Scientist: The surface this nanobody covers is a largely nonpolar patch of helices and loops on the molybdopterin synthase sulfur carrier subunit from Nocardiaceae.

The target sequence is: MVEVRYFAAIADAVGKNTESLDLPDGATVADLRATLAATYGSGIDSLVGVCAFLIGDELTRDPSAMLRDRVDVLPPFAGG

The starting nanobody is: QVQLQESGGGLVQAGGSLRLSCAASGSTSNILMTGWYRQAPGKEREFVATILSDGYTYYADSVKGRFTISRDNAKNTVYLQMNSLKPEDTAVYYCAVAKDDPDDPYGLKLYWGQGTQVTVSS

Here is the predicted structure of the unmutated complex.
Amino acid sequence: MVEVRYFAAIADAVGKNTESLDLPDGATVADLRATLAATYGSGIDSLVGVCAFLIGDELTRDPSAMLRDRVDVLPPFAGG
Amino acid sequence: QVQLQESGGGLVQAGGSLRLSCAASGSTSNILMTGWYRQAPGKEREFVATILSDGYTYYADSVKGRFTISRDNAKNTVYLQMNSLKPEDTAVYYCAVAKDDPDDPYGLKLYWGQGTQVTVSS
Repeated sequence: MVEVRYFAAIADAVGKNTESLDLPDGATVADLRATLAATYGSGIDSLVGVCAFLIGDELTRDPSAMLRDRVDVLPPFAGG
Repeated sequence: QVQLQESGGGLVQAGGSLRLSCAASGSTSNILMTGWYRQAPGKEREFVATILSDGYTYYADSVKGRFTISRDNAKNTVYLQMNSLKPEDTAVYYCAVAKDDPDDPYGLKLYWGQGTQVTVSS
């Protein structure tokens, strides 16, 4: 299970601040994005495409980055 | 470099309307999203609305049904139509743009406008 936390525009778009996703061990940012697209559709996928992901202490947009037990989804300007 | 110029702010009575404009100039190719943010005195800046390059729009709950974001690609301008304004909408409104960083396949370049004041009197 991966806890996903949503911020700013993405939280408003999905209508929630957090959820748990059942992703396999070794799942990546690309796998998360595909899961969100399947769950919420192409509008959310487009917004996720401009987001960065905070995994542990690392902020990344690298699709090959491996998830941990929690990921924060941060659209541009979220930390502002 | 992208330069952003907001306009259309002003003083308006509660229940009134304003249309904000965000004109983009400079290196405007490959803009991925344009958004409006606002900051009231003593508060943190908050998200208002955004429009993506493919046309999808998203709004903060506090403005849904009252504000509409739109884009005129011919003028490189994004608009925020604000209807049914409330005193709580009083803030400096900022336009912001995210575009691809040509030097980093995973990077973004972020640009802000100078802000335009919106004051809603009761």

How do they meet?

Colleague: All the structures and binding effects here are predicted by computation, and none is measured. Numbering runs sequentially along each chain, without an antibody scheme. The binder's CDR2 lies against the target's helices around Ala13, Ser46 and Leu47, while CDR1 reaches Val50. CDR3 covers the target's Arg61 to Pro63 loop and Pro76, and joins framework residues around Phe77.

Scientist: What does the first mutant, K109L in CDR3, do?

Colleague: Predicted affinity increases, and this mutant becomes the working design. Neither lysine nor leucine makes steady contact with the target, and the binder's Tyr58 loses a hydrogen bond to the backbone of the target's Ile44. The contacts don't explain the gain.

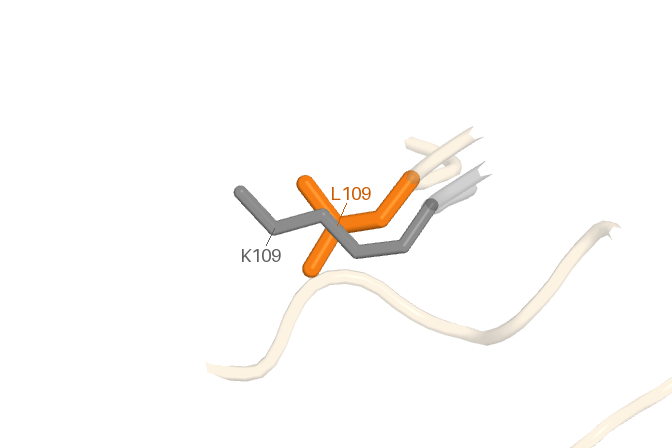
The K109L swap, with no target residue near enough to draw; in these close-ups the old side chain is gray, the new one orange and target residues blue. In every panel, a dashed line is a polar contact in that particular model; the text goes by what most predictions agree on, which may be fewer bonds.

Scientist: And L52F, in CDR2?

Colleague: Predicted affinity is much lower, so leucine stays. It rests against the target's Ser46 and Leu47, and phenylalanine touches both and adds Val50. Elsewhere, the binder's Met33 picks up the target's Phe77, while the binder's Phe47 loses the target's Ala9. The larger ring may nudge the nanobody out of its fit despite reaching more surface.

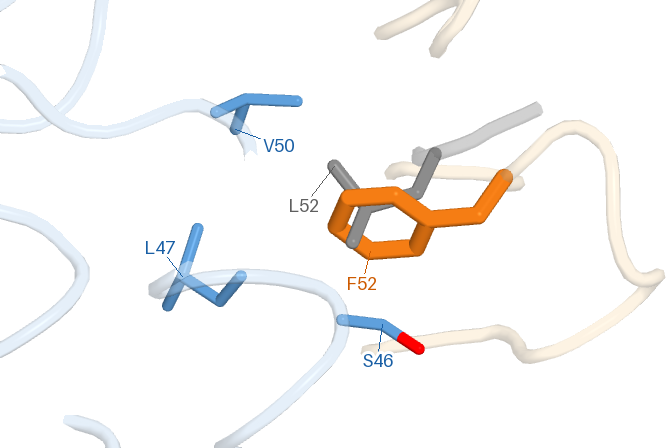
The L52F swap beside target residues Ser46, Leu47 and Val50.

Scientist: What about Y58V, further along CDR2?

Colleague: That swap is computed to be favorable and joins K109L in the working design. Tyrosine lies against the target's Ala13, Gly43 and Leu47 and hydrogen-bonds to the Gly43 backbone. Valine gives up that bond and sits against Asp12 and Ala13. The binder's Tyr56 also shifts, leaving the target's Ser42 and Ser46 for Ile44, and the binder's Phe47 meets Asp12. A compact side chain may let its neighbors settle better against the helices.

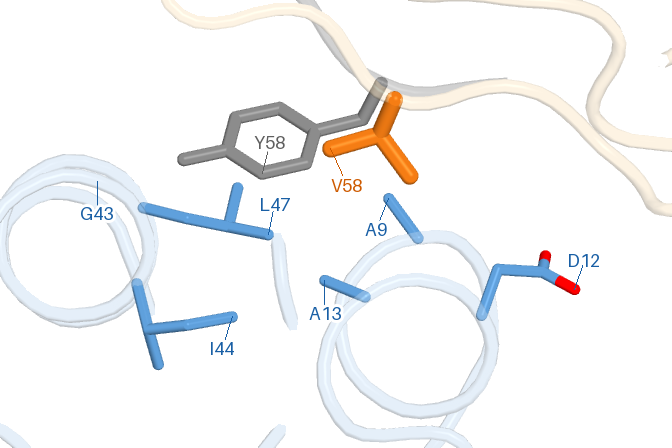
The Y58V swap with target residues including Asp12, Ala13, Gly43 and Leu47.

Scientist: How does L32D fare in CDR1?

Colleague: Predicted affinity decreases sharply, and the swap is dropped. Leucine makes a hydrophobic contact with the target's Val50, whereas the aspartate mutant has no reliably placed complex. Burying a carboxylate against valine would cost it water without offering a polar partner, which is a plausible cause.

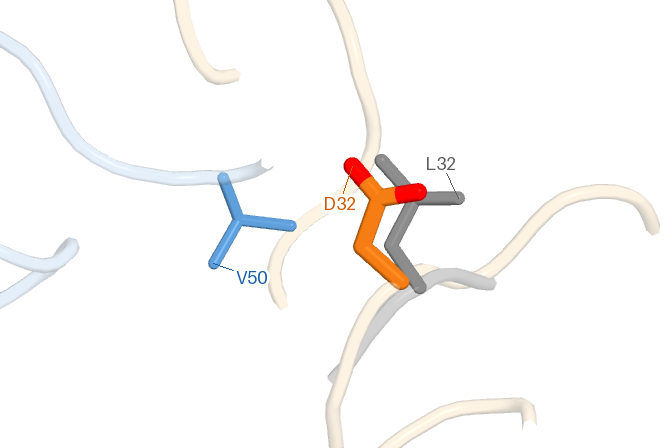
The L32D swap near the target's Val50, with the mutant laid onto the earlier design's pose.

Scientist: Back at binder position 58, what happens with V58A?

Colleague: Predicted affinity is lower, so the working design keeps valine. Alanine has no steady hold on the target where valine touches Asp12 and Ala13, and the binder's Tyr56 loses Ile44. Taken with tyrosine, this suggests a preferred size: compact, but long enough to reach the helix.

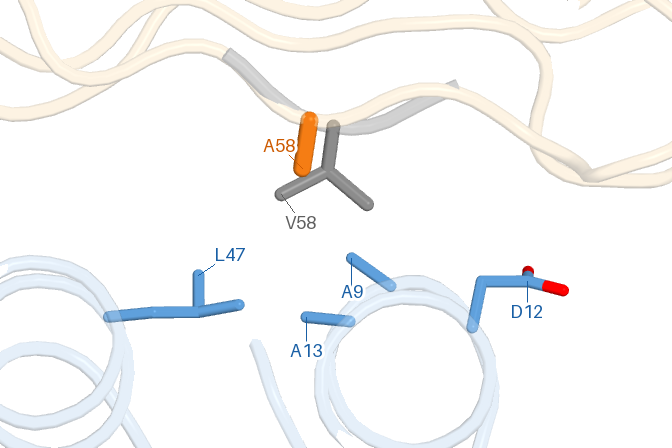
The V58A swap with target residues Ala9, Asp12, Ala13 and Leu47.

Scientist: What does L110P do in CDR3?

Colleague: It is computed to be strongly unfavorable and is not kept. Proline touches the target's Phe77 just as leucine does, but other contacts rearrange. The binder's Leu32 moves from the target's Val50 to Pro76, and the binder's Tyr106 loses Asp62. Proline restricts the backbone and lacks an amide hydrogen, so it may distort the end of CDR3.

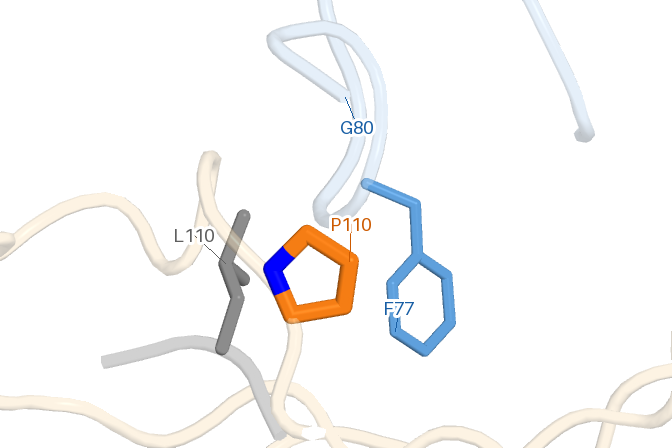
The L110P swap near the target's Phe77 and Gly80, with the old binder laid onto the new pose.

Scientist: And A98L, near the other end of that loop?

Colleague: Predicted affinity decreases greatly, so alanine remains. Its methyl group fits against the target's Pro76 and Phe77, and with leucine the binder's position becomes uncertain. Leucine suits those rings chemically, so lack of room is the likelier problem.

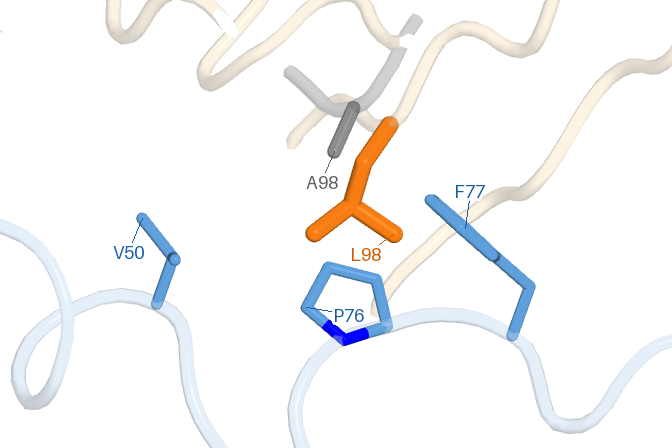
The A98L swap with target residues Val50, Pro76 and Phe77.

Scientist: What is the prediction for Y56R, in CDR2?

Colleague: Far lower affinity is predicted, and tyrosine stays. Its ring lies over the target's Gly43 and Ile44, while the arginine mutant yields no dependable binding arrangement. Glycine leaves the helix backbone exposed for a flat ring to cover, and a flexible, charged side chain probably does that poorly.

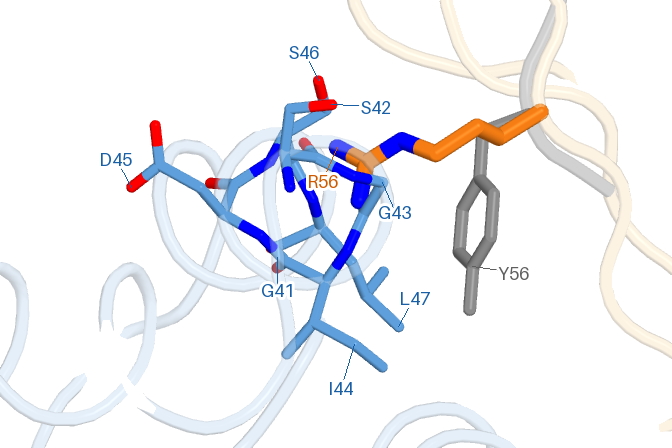
The Y56R swap along target residues Gly41 to Leu47, with the mutant laid onto the earlier design's pose.

Scientist: How about V97S, in CDR3?

Colleague: Predicted affinity is higher, and the working design now carries V97S along with K109L and Y58V. Valine and serine both only graze the target's Phe77. Nearby, the binder's Met33 regains the target's Val50 and the binder's Leu108 regains Pro76, both contacts seen in the starting design. Any benefit is probably indirect, perhaps through the way CDR3 sits.

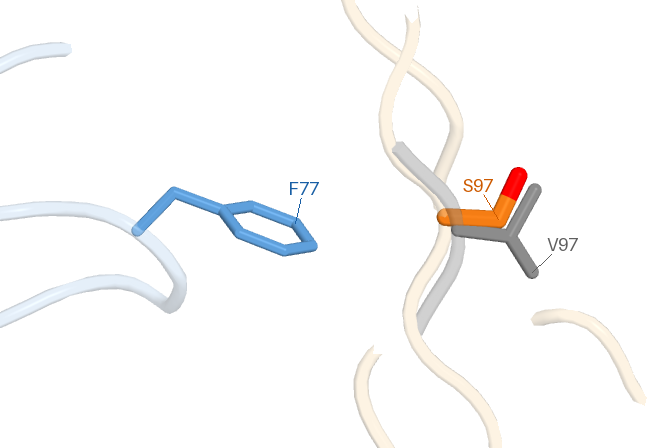
The V97S swap near the target's Phe77.

Scientist: What does Y56K do to that design?

Colleague: The swap is computed to be highly unfavorable and is set aside. Tyrosine now covers the target's Leu47 as well as Gly43 and Ile44, but with lysine no trustworthy complex emerges. As with arginine, a positive charge seems a poor substitute for a ring on this surface.

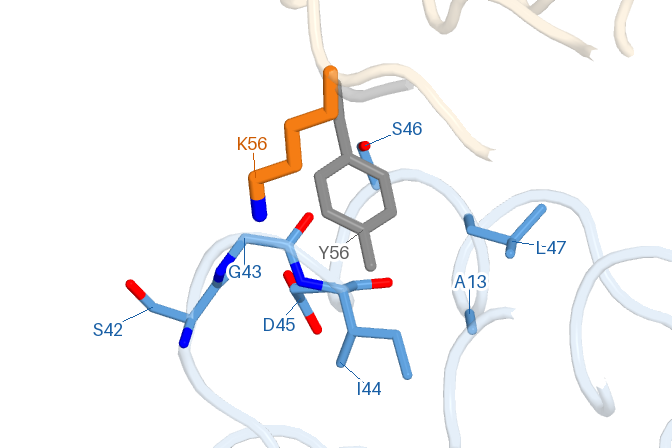
The Y56K swap near target residues Ala13 and Ser42 to Leu47, with the mutant laid onto the earlier design's pose.

Scientist: And lysine at binder position 52, L52K?

Colleague: Predicted affinity decreases steeply, so leucine is retained. In place of its fit against the target's Ser46 and Leu47, the prediction offers no settled pose. Lysine may bring charge into a spot shielded from water. Together with the phenylalanine result, that suggests both size and nonpolar character matter here.

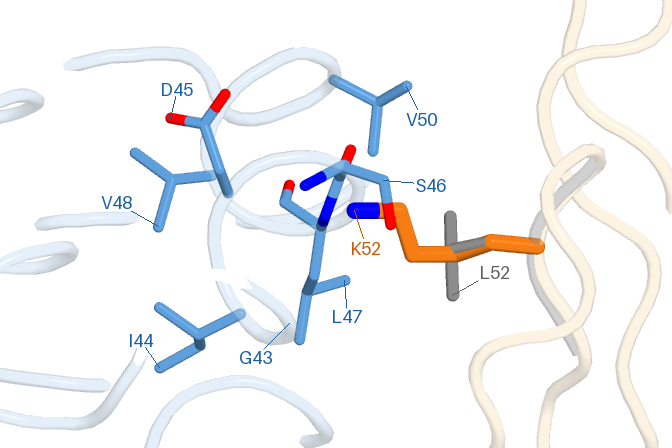
The L52K swap near target residues including Ser46, Leu47 and Val50, with the mutant laid onto the earlier design's pose.

Scientist: What about a negative charge, with Y56E?

Colleague: Predicted affinity is much lower, and the working design is unchanged. Glutamate touches the target's Gly43 and Ser46 but gives up tyrosine's contacts with Ile44 and Leu47. The binder's Val58 also loses the target's Asp12. Since charges of either sign fare badly, the common loss is probably the ring's coverage of those nonpolar residues.

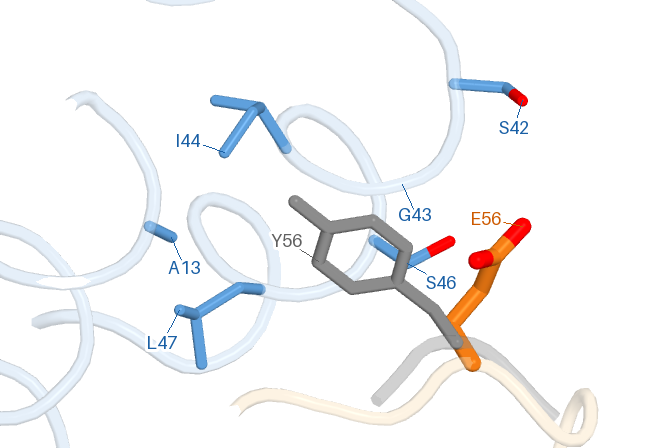
The Y56E swap with target residues including Gly43, Ile44, Ser46 and Leu47.

Scientist: How does S97F compare with the working design?

Colleague: It is computed to be unfavorable, so serine stays. Phenylalanine, like serine, only brushes the target's Phe77, so the added ring finds little to pack against. The binder's Met33 meanwhile trades the target's Val50 for Leu47. The extra bulk may disturb neighboring binder residues.

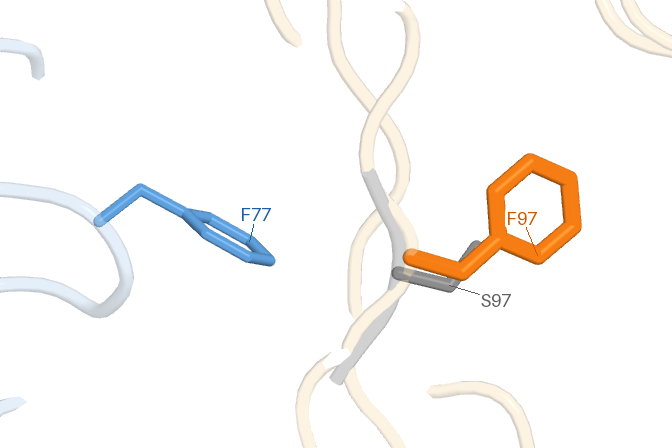
The S97F swap near the target's Phe77.

Scientist: What happens with L32W?

Colleague: Predicted affinity is far lower, and the swap is discarded. Leucine's contact with the target's Val50 gives way to a complex that cannot be placed with confidence. Tryptophan is hydrophobic but probably too large. With aspartate also faring badly, this site appears to favor a medium-sized nonpolar side chain.

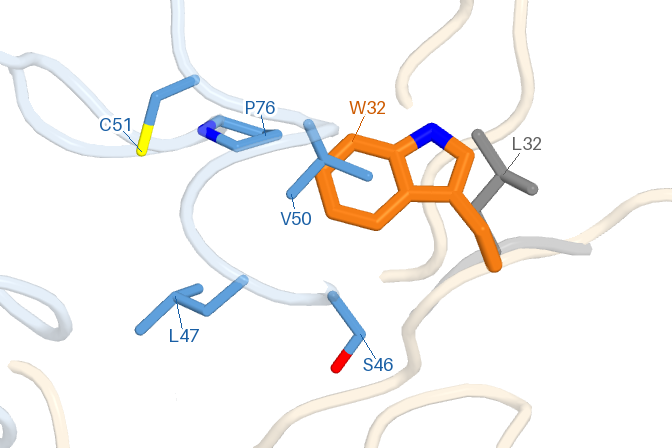
The L32W swap near target residues including Leu47, Val50 and Pro76, with the mutant laid onto the earlier design's pose.

Scientist: And A98D?

Colleague: That is computed to be very unfavorable, so alanine is kept. Aspartate touches the same target residues, Pro76 and Phe77, and the contacts alone don't account for the drop. I infer that a charge against those nonpolar rings is costly, and that aspartate, like leucine, may crowd the site.

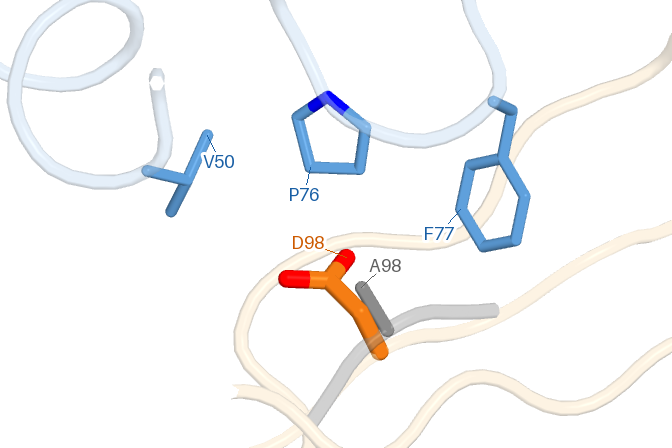
The A98D swap with target residues Val50, Pro76 and Phe77.

Scientist: What does aspartate do next door, in S97D?

Colleague: Predicted affinity is about the same, and the working design keeps serine. Both side chains make only glancing contact with the target's Phe77, which may be why charge is tolerated here. The binder's Met33 loses the target's Val50 and its Leu108 loses Pro76 at no clear cost, so those contacts are a doubtful explanation for serine's earlier gain.

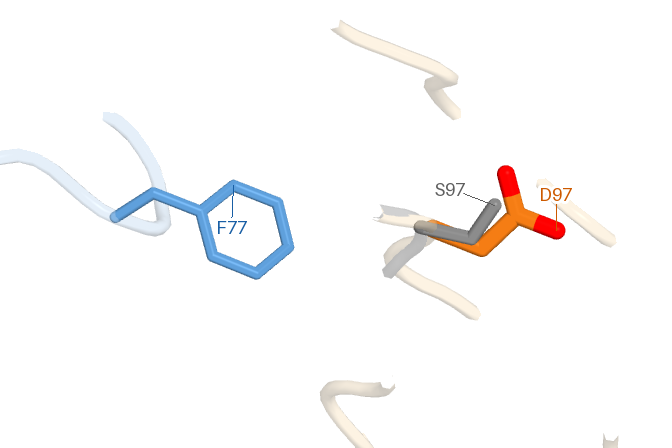
The S97D swap near the target's Phe77.

Scientist: Which design comes out best overall?

Colleague: The one with Y58V, V97S and K109L. Its predicted affinity is far higher than the starting design's, and its interface is modelled with confidence.

Its sequence is: QVQLQESGGGLVQAGGSLRLSCAASGSTSNILMTGWYRQAPGKEREFVATILSDGYTVYADSVKGRFTISRDNAKNTVYLQMNSLKPEDTAVYYCASAKDDPDDPYGLLLYWGQGTQVTVSS

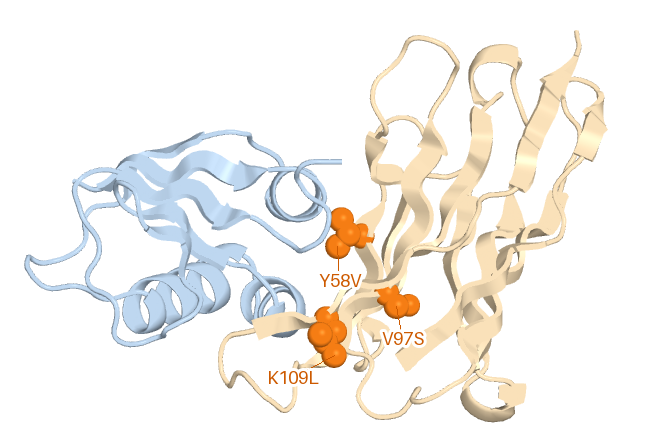
The whole final complex, with the target pale blue, the binder pale orange and the side chains that differ from the start shown as orange spheres.

Scientist: So what does this target want from a binder?

Colleague: The predictions favor closely fitted, mostly nonpolar side chains. Along the helices, that means binder Leu32 against the target's Val50, Leu52 against Ser46 and Leu47, the Tyr56 ring over Gly43, Ile44 and Leu47, and a compact Val58 against Asp12 and Ala13. The target's Pro76 and Phe77 favor a small alanine at binder position 98, with leucine at 110 also meeting Phe77.

The binder's Tyr37, Ala96 and Trp112 surround Phe77 too. Its Asp54 hydrogen-bonds to the target's Ser46, and its Tyr106 and Arg45 backbones bond to Arg61 and Gly80 respectively, though no swap tests these residues. At the margins of the binder's interface, the predictions favor serine or aspartate at 97, and leucine over lysine at 109.

They argue against charge at binder positions 32, 52, 56 and 98, extra bulk at 32, 52, 97 and 98, shrinking 58 to alanine, and proline at 110.